# Reshaping a minibinder against a restriction endonuclease subunit

A tryptophan on a beta strand marks one end of this binding site on restriction endonuclease subunit S from Faecalibacterium. From there the site runs across another strand and along a long helix.

The target, possibly one domain of the protein: MLWLSGIPFLKVADLNELIDTGKYSCSTFIPLERYEQLLHKELTPTENDILITSRGTLGKCYIVQSDDEFYFQDGMISWLSNFSPKVSSIYISYLFAQPYIQKQIESLQAGSTVAYLSIAMLKKINVILPPKKLQDDFATFVERVDQQKQTVQQSLEKLELMKKALMQEYFG

The starting binder, 79 residues long: SRSEFVRFLIDLYEFIFEEFAELVEELRERGDDEDDEEEAAKLHARILEEAAEAAENDDWRWVQLGNSSDGDNRVSFDE

This is the structural model for those sequences.
Amino acid sequence: MLWLSGIPFLKVADLNELIDTGKYSCSTFIPLERYEQLLHKELTPTENDILITSRGTLGKCYIVQSDDEFYFQDGMISWLSNFSPKVSSIYISYLFAQPYIQKQIESLQAGSTVAYLSIAMLKKINVILPPKKLQDDFATFVERVDQQKQTVQQSLEKLELMKKALMQEYFG
Amino acid sequence: SRSEFVRFLIDLYEFIFEEFAELVEELRERGDDEDDEEEAAKLHARILEEAAEAAENDDWRWVQLGNSSDGDNRVSFDE
């Protein structure tokens, strides 16, 4: 499919790839004119919205970026939007991995054999909401840790490249 | 309760640190980078400090994640 054919139209698999890699890999698009109509009707995801896949790893989510332009129409994607200025999307996105949230999800799934995070389940989840300042301080901490992780990851990649070079010298 | 809130904060911050700590441990096992190990220890100590500072705040509350549905798997959170 050609990038020149329009605005990305995501299915749940495309969203999972976007979460995992940061790149659009979809093969379907909509015309720009259609996207603009949907945007005007407030039917497209916008910055700070959270998109959550309904299957696979529960609580896997994507925070919509300011430069994102895409549409989706997939029943396996849940859409959390219209955040109050008292709520940080980054803070909320990290809550899904927390034990007290996971216990609520497990309770809501009692008797089910399928890992599924429906809209009905999302609406029943209770979260701790501290002041916005604390939520923002947490987001700053996340950013700092991510920067340090990148540094360590680069060191590990350097060691792996050195290992490959030695193996090629002796086995290649 | 306040003790539950403190435990929540510690768990939240340590979740962020967990992957970083694993990366540093892997580096230590393969080539031992003392600067990264010291940095990991500083970051872990900061986790406890930030949780303690945040615990002084008693202006937190329980809220329900979604408070309205717009259909088509859309939920608003306008608290």

Every structure and every shift in binding described here was computed rather than measured. The starting design served as the current lead until a mutant improved on it.

## I47L

Ile47, in the binder's second helix, rested on target Phe141. With leucine there, predicted affinity was lower, and the change was dropped. Leucine also reached target Asp137 and Phe138, so the contacts alone did not explain the loss.

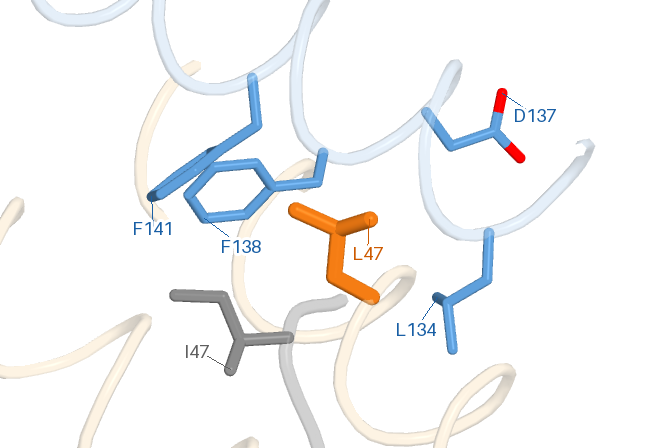
I47L near target Asp137, Phe138 and Phe141, with the old side chain gray (laid onto the new pose), the new one orange and target residues blue. The close-ups each come from a single predicted structure, whose polar contacts are dashed; the description keeps to bonds found in a majority of the models.

## L9R, R30I and R46L

In the binder's first helix, Leu9 grazed target Leu134 and Arg30 formed a salt bridge with target Glu160. In the second, Arg46 sat near the target's like-charged Arg144. The modelled interaction got weaker, and the mutant was discarded. No reliable pose emerged, so losing the bridge and placing a charge near a leucine remained only suspects.

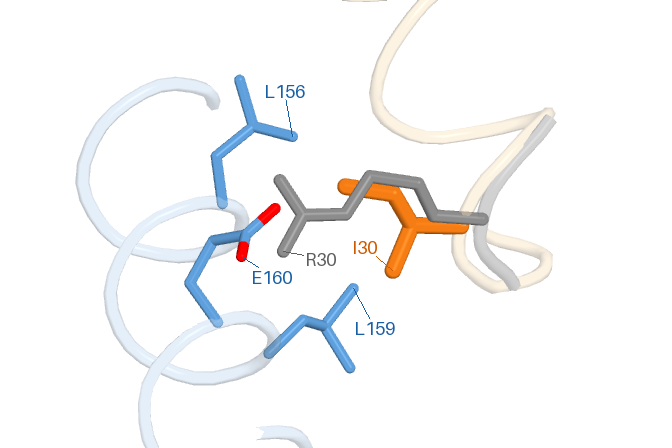
R30I with target Leu156, Leu159 and Glu160.

## F20A, V24R and R74Q

The binder's Phe20 lay against target Gln148, Lys149 and Val152, while Val24 brushed Val152. Arg74, on the binder's second strand, touched target Trp79 and hydrogen-bonded to Ser81 and the Glu42 backbone. Predicted affinity fell, leaving the current lead in place. Arg24 reached target Gln148, but Ala20 made little contact and Gln74 lost the Glu42 bond. Either shortened side chain could have been responsible.

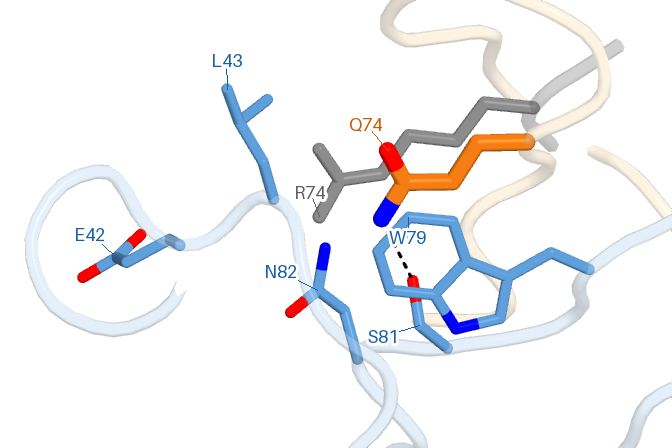
R74Q with target Glu42, Trp79 and Ser81.

## N57T

Asn57, in the loop after the binder's second helix, leaned on target Pro131. Threonine strengthened the modelled interaction, and this mutant became the current lead. It only lightly touched target Pro131 and Leu134, though its methyl group may have suited those nonpolar neighbors.

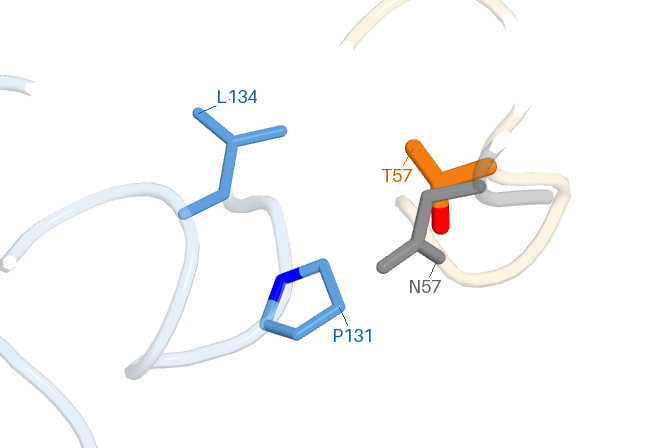
N57T with target Pro131 and Leu134.

## E50L, D59G and S76D

The binder's Glu50, in its second helix, faced the target's equally negative Asp137. Its loop residue Asp59 touched target Pro131, and its strand residue Ser76 hydrogen-bonded to target Asn82. Predicted affinity rose, and all three changes were carried forward.

Leu50 settled against Asp137, Gly59 barely met the target, and Asp76 bonded to target Ser81. The binder's Trp60 also gained contact with target Ile128 and Leu134. Relief of charge repulsion was a plausible cause, but no change was tested alone.

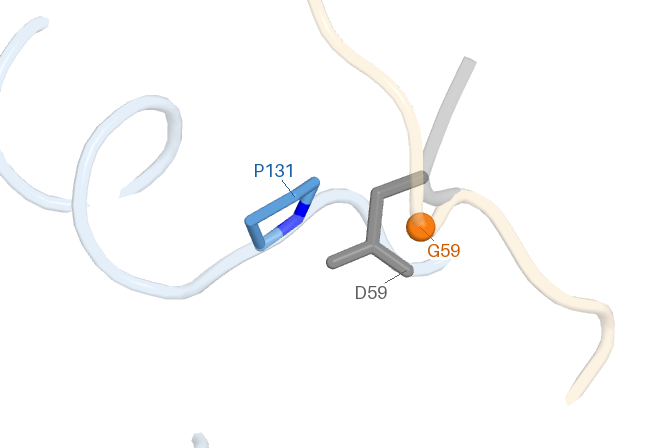
D59G with target Pro131.

## L27K and W62V

Leu27, late in the binder's first helix, touched target Val152, Ser155 and Leu156. Trp62, on its first strand, covered target Tyr100 and Asn126 through Ile128. The modelled interaction got stronger, making this the current lead. Lys27 kept touching Val152 and added a hydrogen bond to Ser155, while Val62 retained only Asn126. The new bond may have helped, or the bulky ring may have fitted poorly.

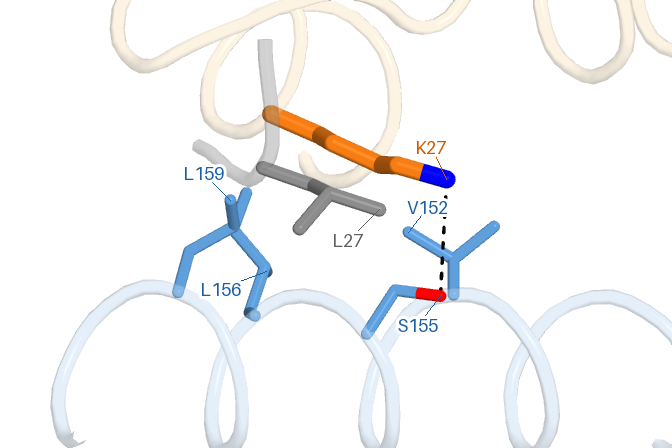
L27K with target Val152, Ser155 and Leu156.

## Q64E and V75I

The binder's Gln64 skimmed target Lys123 through Asn126. Its Val75 paired by backbone with target Trp79 and Ser81 and touched Leu80, Ile119 and Lys123. Predicted affinity held about level, so neither change was kept. Glu64 stayed peripheral, while Ile75 preserved the pairing and added target Leu122, suggesting room for a slightly larger side chain.

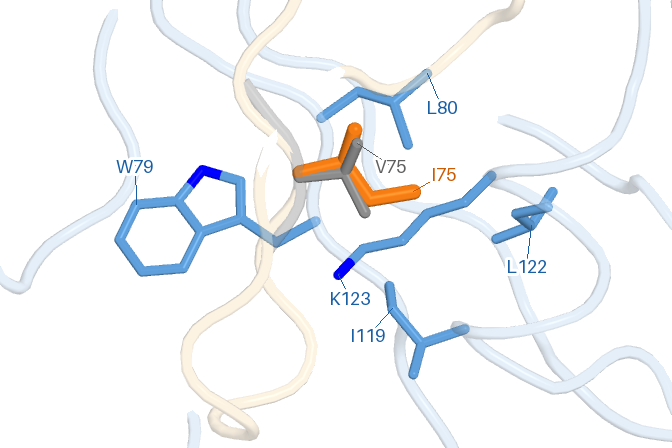
V75I with target Leu80, Ile119, Leu122 and Lys123.

## F15N, Q64E and N73S

The binder's Phe15 touched target Ala97, and Gln64 made only glancing contacts. Its loop residue Asn73 touched target Ile119 and bonded to the backbone of Gly75, Ile77 and Trp79. The modelled interaction hardly moved, and the current lead stayed.

Ser73 lost steady contact, Glu64 remained marginal, and the binder's Val75 came unpaired. New hydrogen bonds, from binder Asn15 to target Gln98 and binder Gly66 to target Lys123, may have compensated.

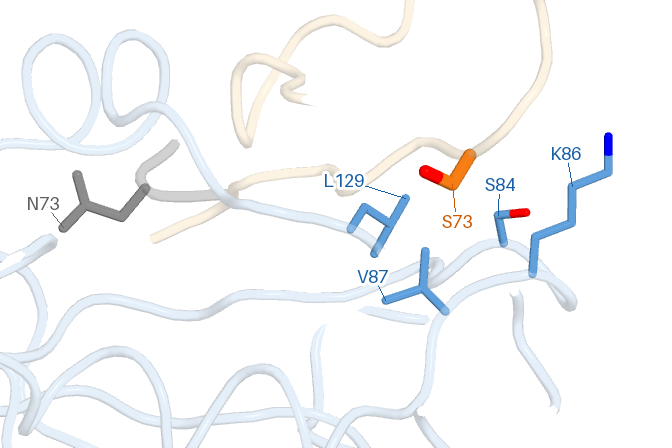
N73S near target Ser84, Lys86, Val87 and Leu129, with the old binder laid onto the new pose.

## I16L

Ile16, midway along the binder's first helix, nestled among target Tyr94, Phe138, Phe141, Val142 and Val145. Leucine gave similar predicted affinity and was not adopted. It lost the valines but kept the aromatic rings, which perhaps mattered more.

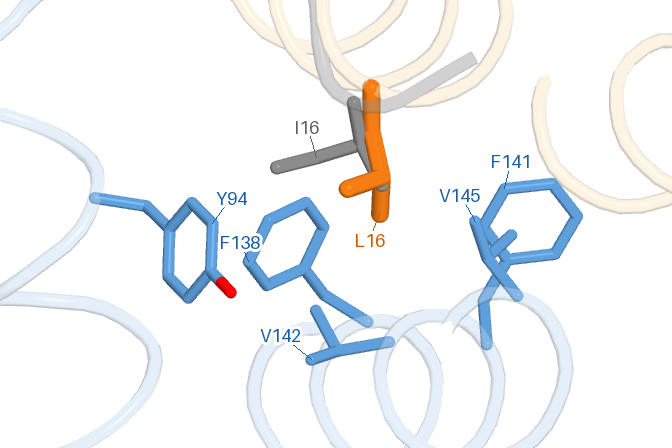
I16L with target Tyr94, Phe138, Phe141, Val142 and Val145.

## D78E and E79K

At the binder's tail, Asp78 grazed target Asn82 and Ser84, and Glu79 grazed Ser84, Val87 and Leu129. The modelled interaction was essentially unchanged, as was the current lead. Neither replacement held a steady contact, consistent with a tail that contributed little.

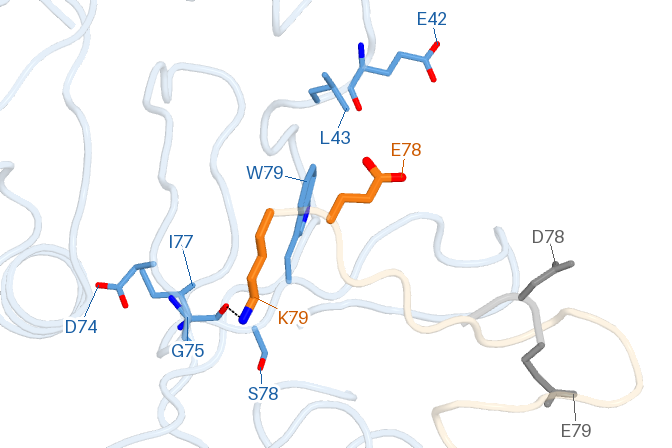
D78E and E79K near target Glu42, Asp74 and Trp79, with the old binder laid onto the new pose.

## L23V, L65R and R74V

The binder's Leu23 lay on target Lys149 and Gln153. Its Leu65 sat among target Leu80, Phe96 and Val127, and its Arg74 engaged target Glu42, Trp79 and Ser81. Predicted affinity was far lower, and the mutant was set aside. It had no dependable pose. Forcing arginine into the greasy pocket around binder position 65 was a likely cause, though the other changes could have contributed.

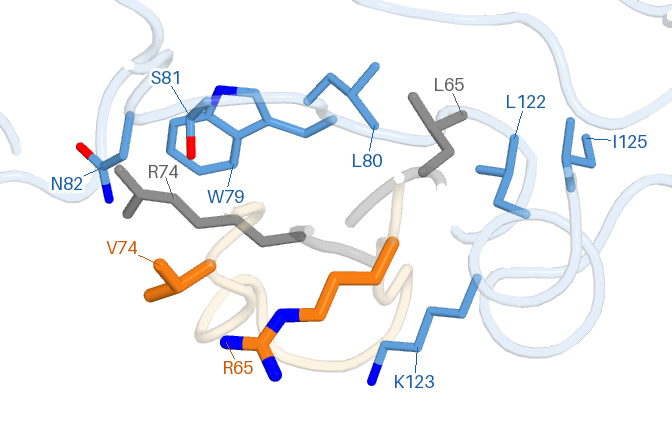
L65R and R74V near target Trp79, Leu80 and Ser81, with the mutant laid onto the earlier design's pose.

## Y13F

Tyr13, in the binder's first helix, touched target Phe138 and Phe141 and hydrogen-bonded to the Phe138 backbone. Phenylalanine weakened the modelled interaction and was not retained. The ring kept its neighbors but lost the bond, suggesting that the hydroxyl was useful.

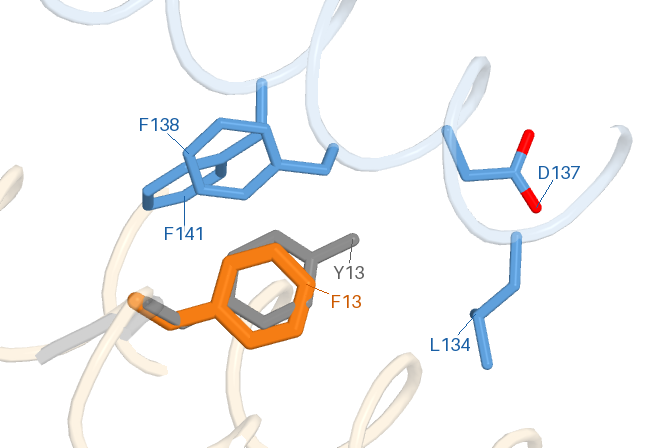
Y13F with target Phe138 and Phe141.

## L23E and R30D

The binder's Leu23 rested on target Lys149 and Gln153, and its Arg30 paired with target Glu160. The modelled interaction got much weaker, so the current lead stood. Glu23 scarcely reached Lys149, Asp30 had no steady partner, and the binder's Leu12, Tyr13 and Ile16 each lost contacts. Removing nonpolar packing while reversing a charge near Glu160 probably loosened the helix.

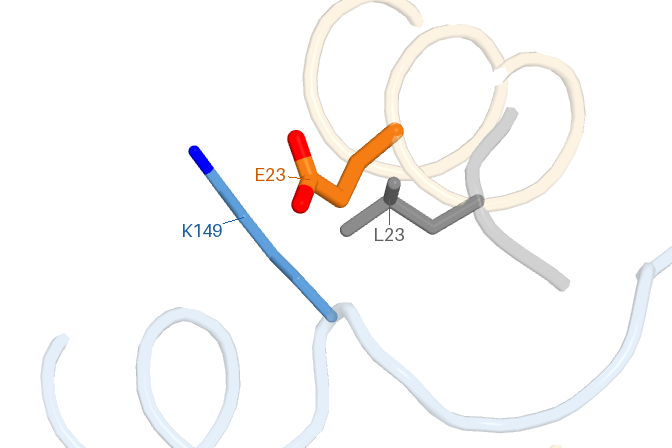
L23E with target Lys149, the old binder laid onto the new pose.

## F5W and F77K

Phe5, early in the binder's first helix, touched target Ile128. Near the binder's tail, Phe77 lay against target Phe83, Val87 and Ile92, with backbone bonds to Ser81 and Ser84. Predicted affinity stayed about the same, and neither change went forward. Trp5 still touched Ile128, but Lys77 only brushed target Asp74, and the binder's second strand lost its pairing. The contacts did not explain why this cost so little.

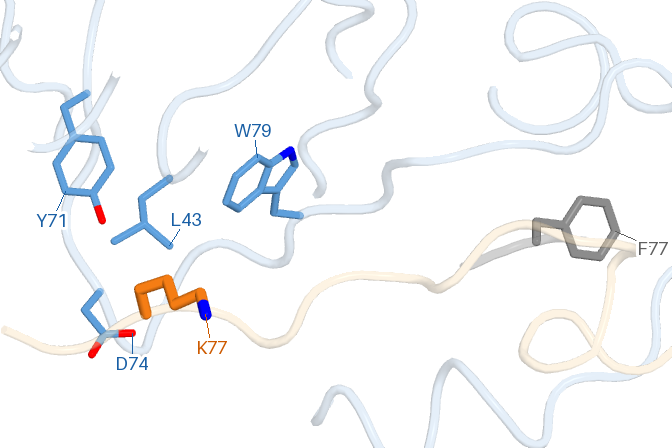
F77K near target Leu43, Tyr71, Asp74 and Trp79, with the old binder laid onto the new pose.

## K27M, W60F and N73H

The binder's Lys27 bonded to target Ser155, its Trp60 spanned target Ile128, Pro130 and Leu134, and its Asn73 bonded to the target backbone around Ile77. Lower predicted affinity ruled this mutant out. Met27 traded the bond for contact with target Leu156 and Leu159, Phe60 kept only Pro130, and His73 merely touched target Trp79. Lost hydrogen bonds or the smaller ring could have explained the decline.

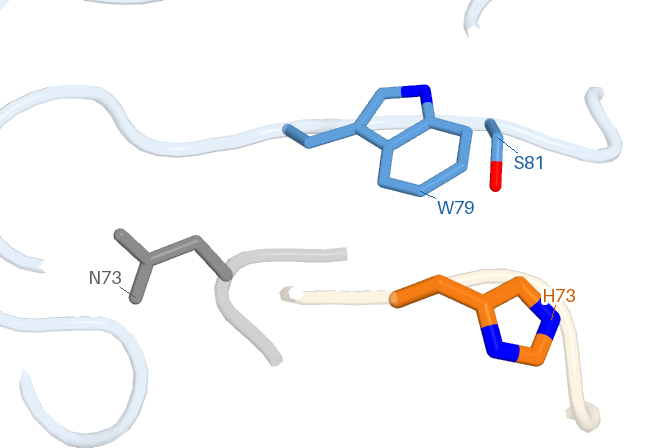
N73H with target Trp79 and Ser81, the old binder laid onto the new pose.

## L23I and E79K

The binder's Leu23 touched target Lys149 and Gln153, while its Glu79 sat at the fringe near target Ser84. The modelled interaction showed no clear difference, and the current lead remained. Ile23 touched Lys149 and Val152, apparently an adequate nonpolar substitute, and Lys79 barely reached Ser84.

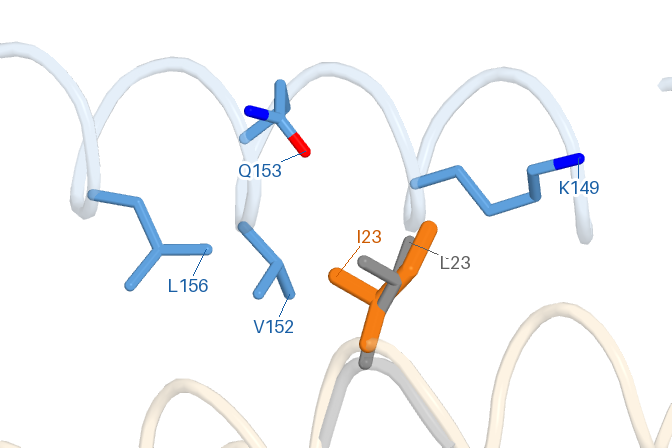
L23I with target Lys149, Val152 and Gln153.

## What this target wants from a binder

The best design carried L27K, E50L, N57T, D59G, W62V and S76D, and its predicted affinity was far higher than at the start.

Its sequence: SRSEFVRFLIDLYEFIFEEFAELVEEKRERGDDEDDEEEAAKLHARILELAAEAAETDGWRVVQLGNSSDGDNRVDFDE

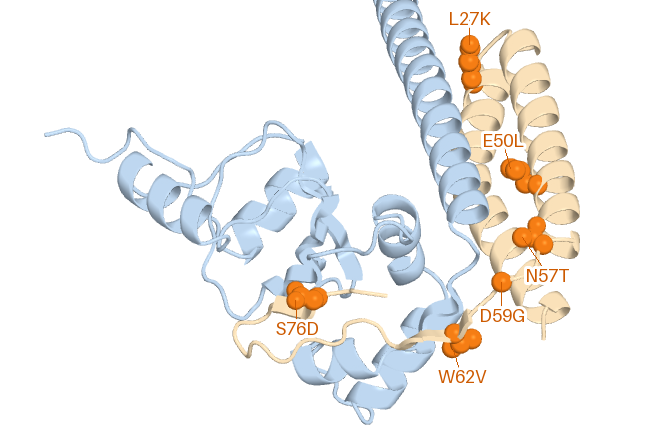
The final complex, with the target pale blue, the binder pale orange and side chains that differ from the start shown as orange spheres.

The predictions favor nonpolar packing around target Phe138 and Phe141, with tyrosine at binder position 13, isoleucine or leucine at 16, and isoleucine at 47. Threonine suits binder position 57, beside target Pro131.

Evidence from combined changes is less certain. Along the target's long helix, it favors binder Phe20, leucine or isoleucine at 23, Lys27 near target Ser155, Arg30 opposite target Glu160, and an uncharged residue at 50 beside target Asp137. Around the target's strands, it favors binder Trp60, Leu65 and Arg74, with backbone pairing to target Val127 and Leu129. The binder's tail appears forgiving.

The predictions argue against acids at binder positions 23 and 30 together, a charge in the pocket at 65, and removing the hydroxyl at 13.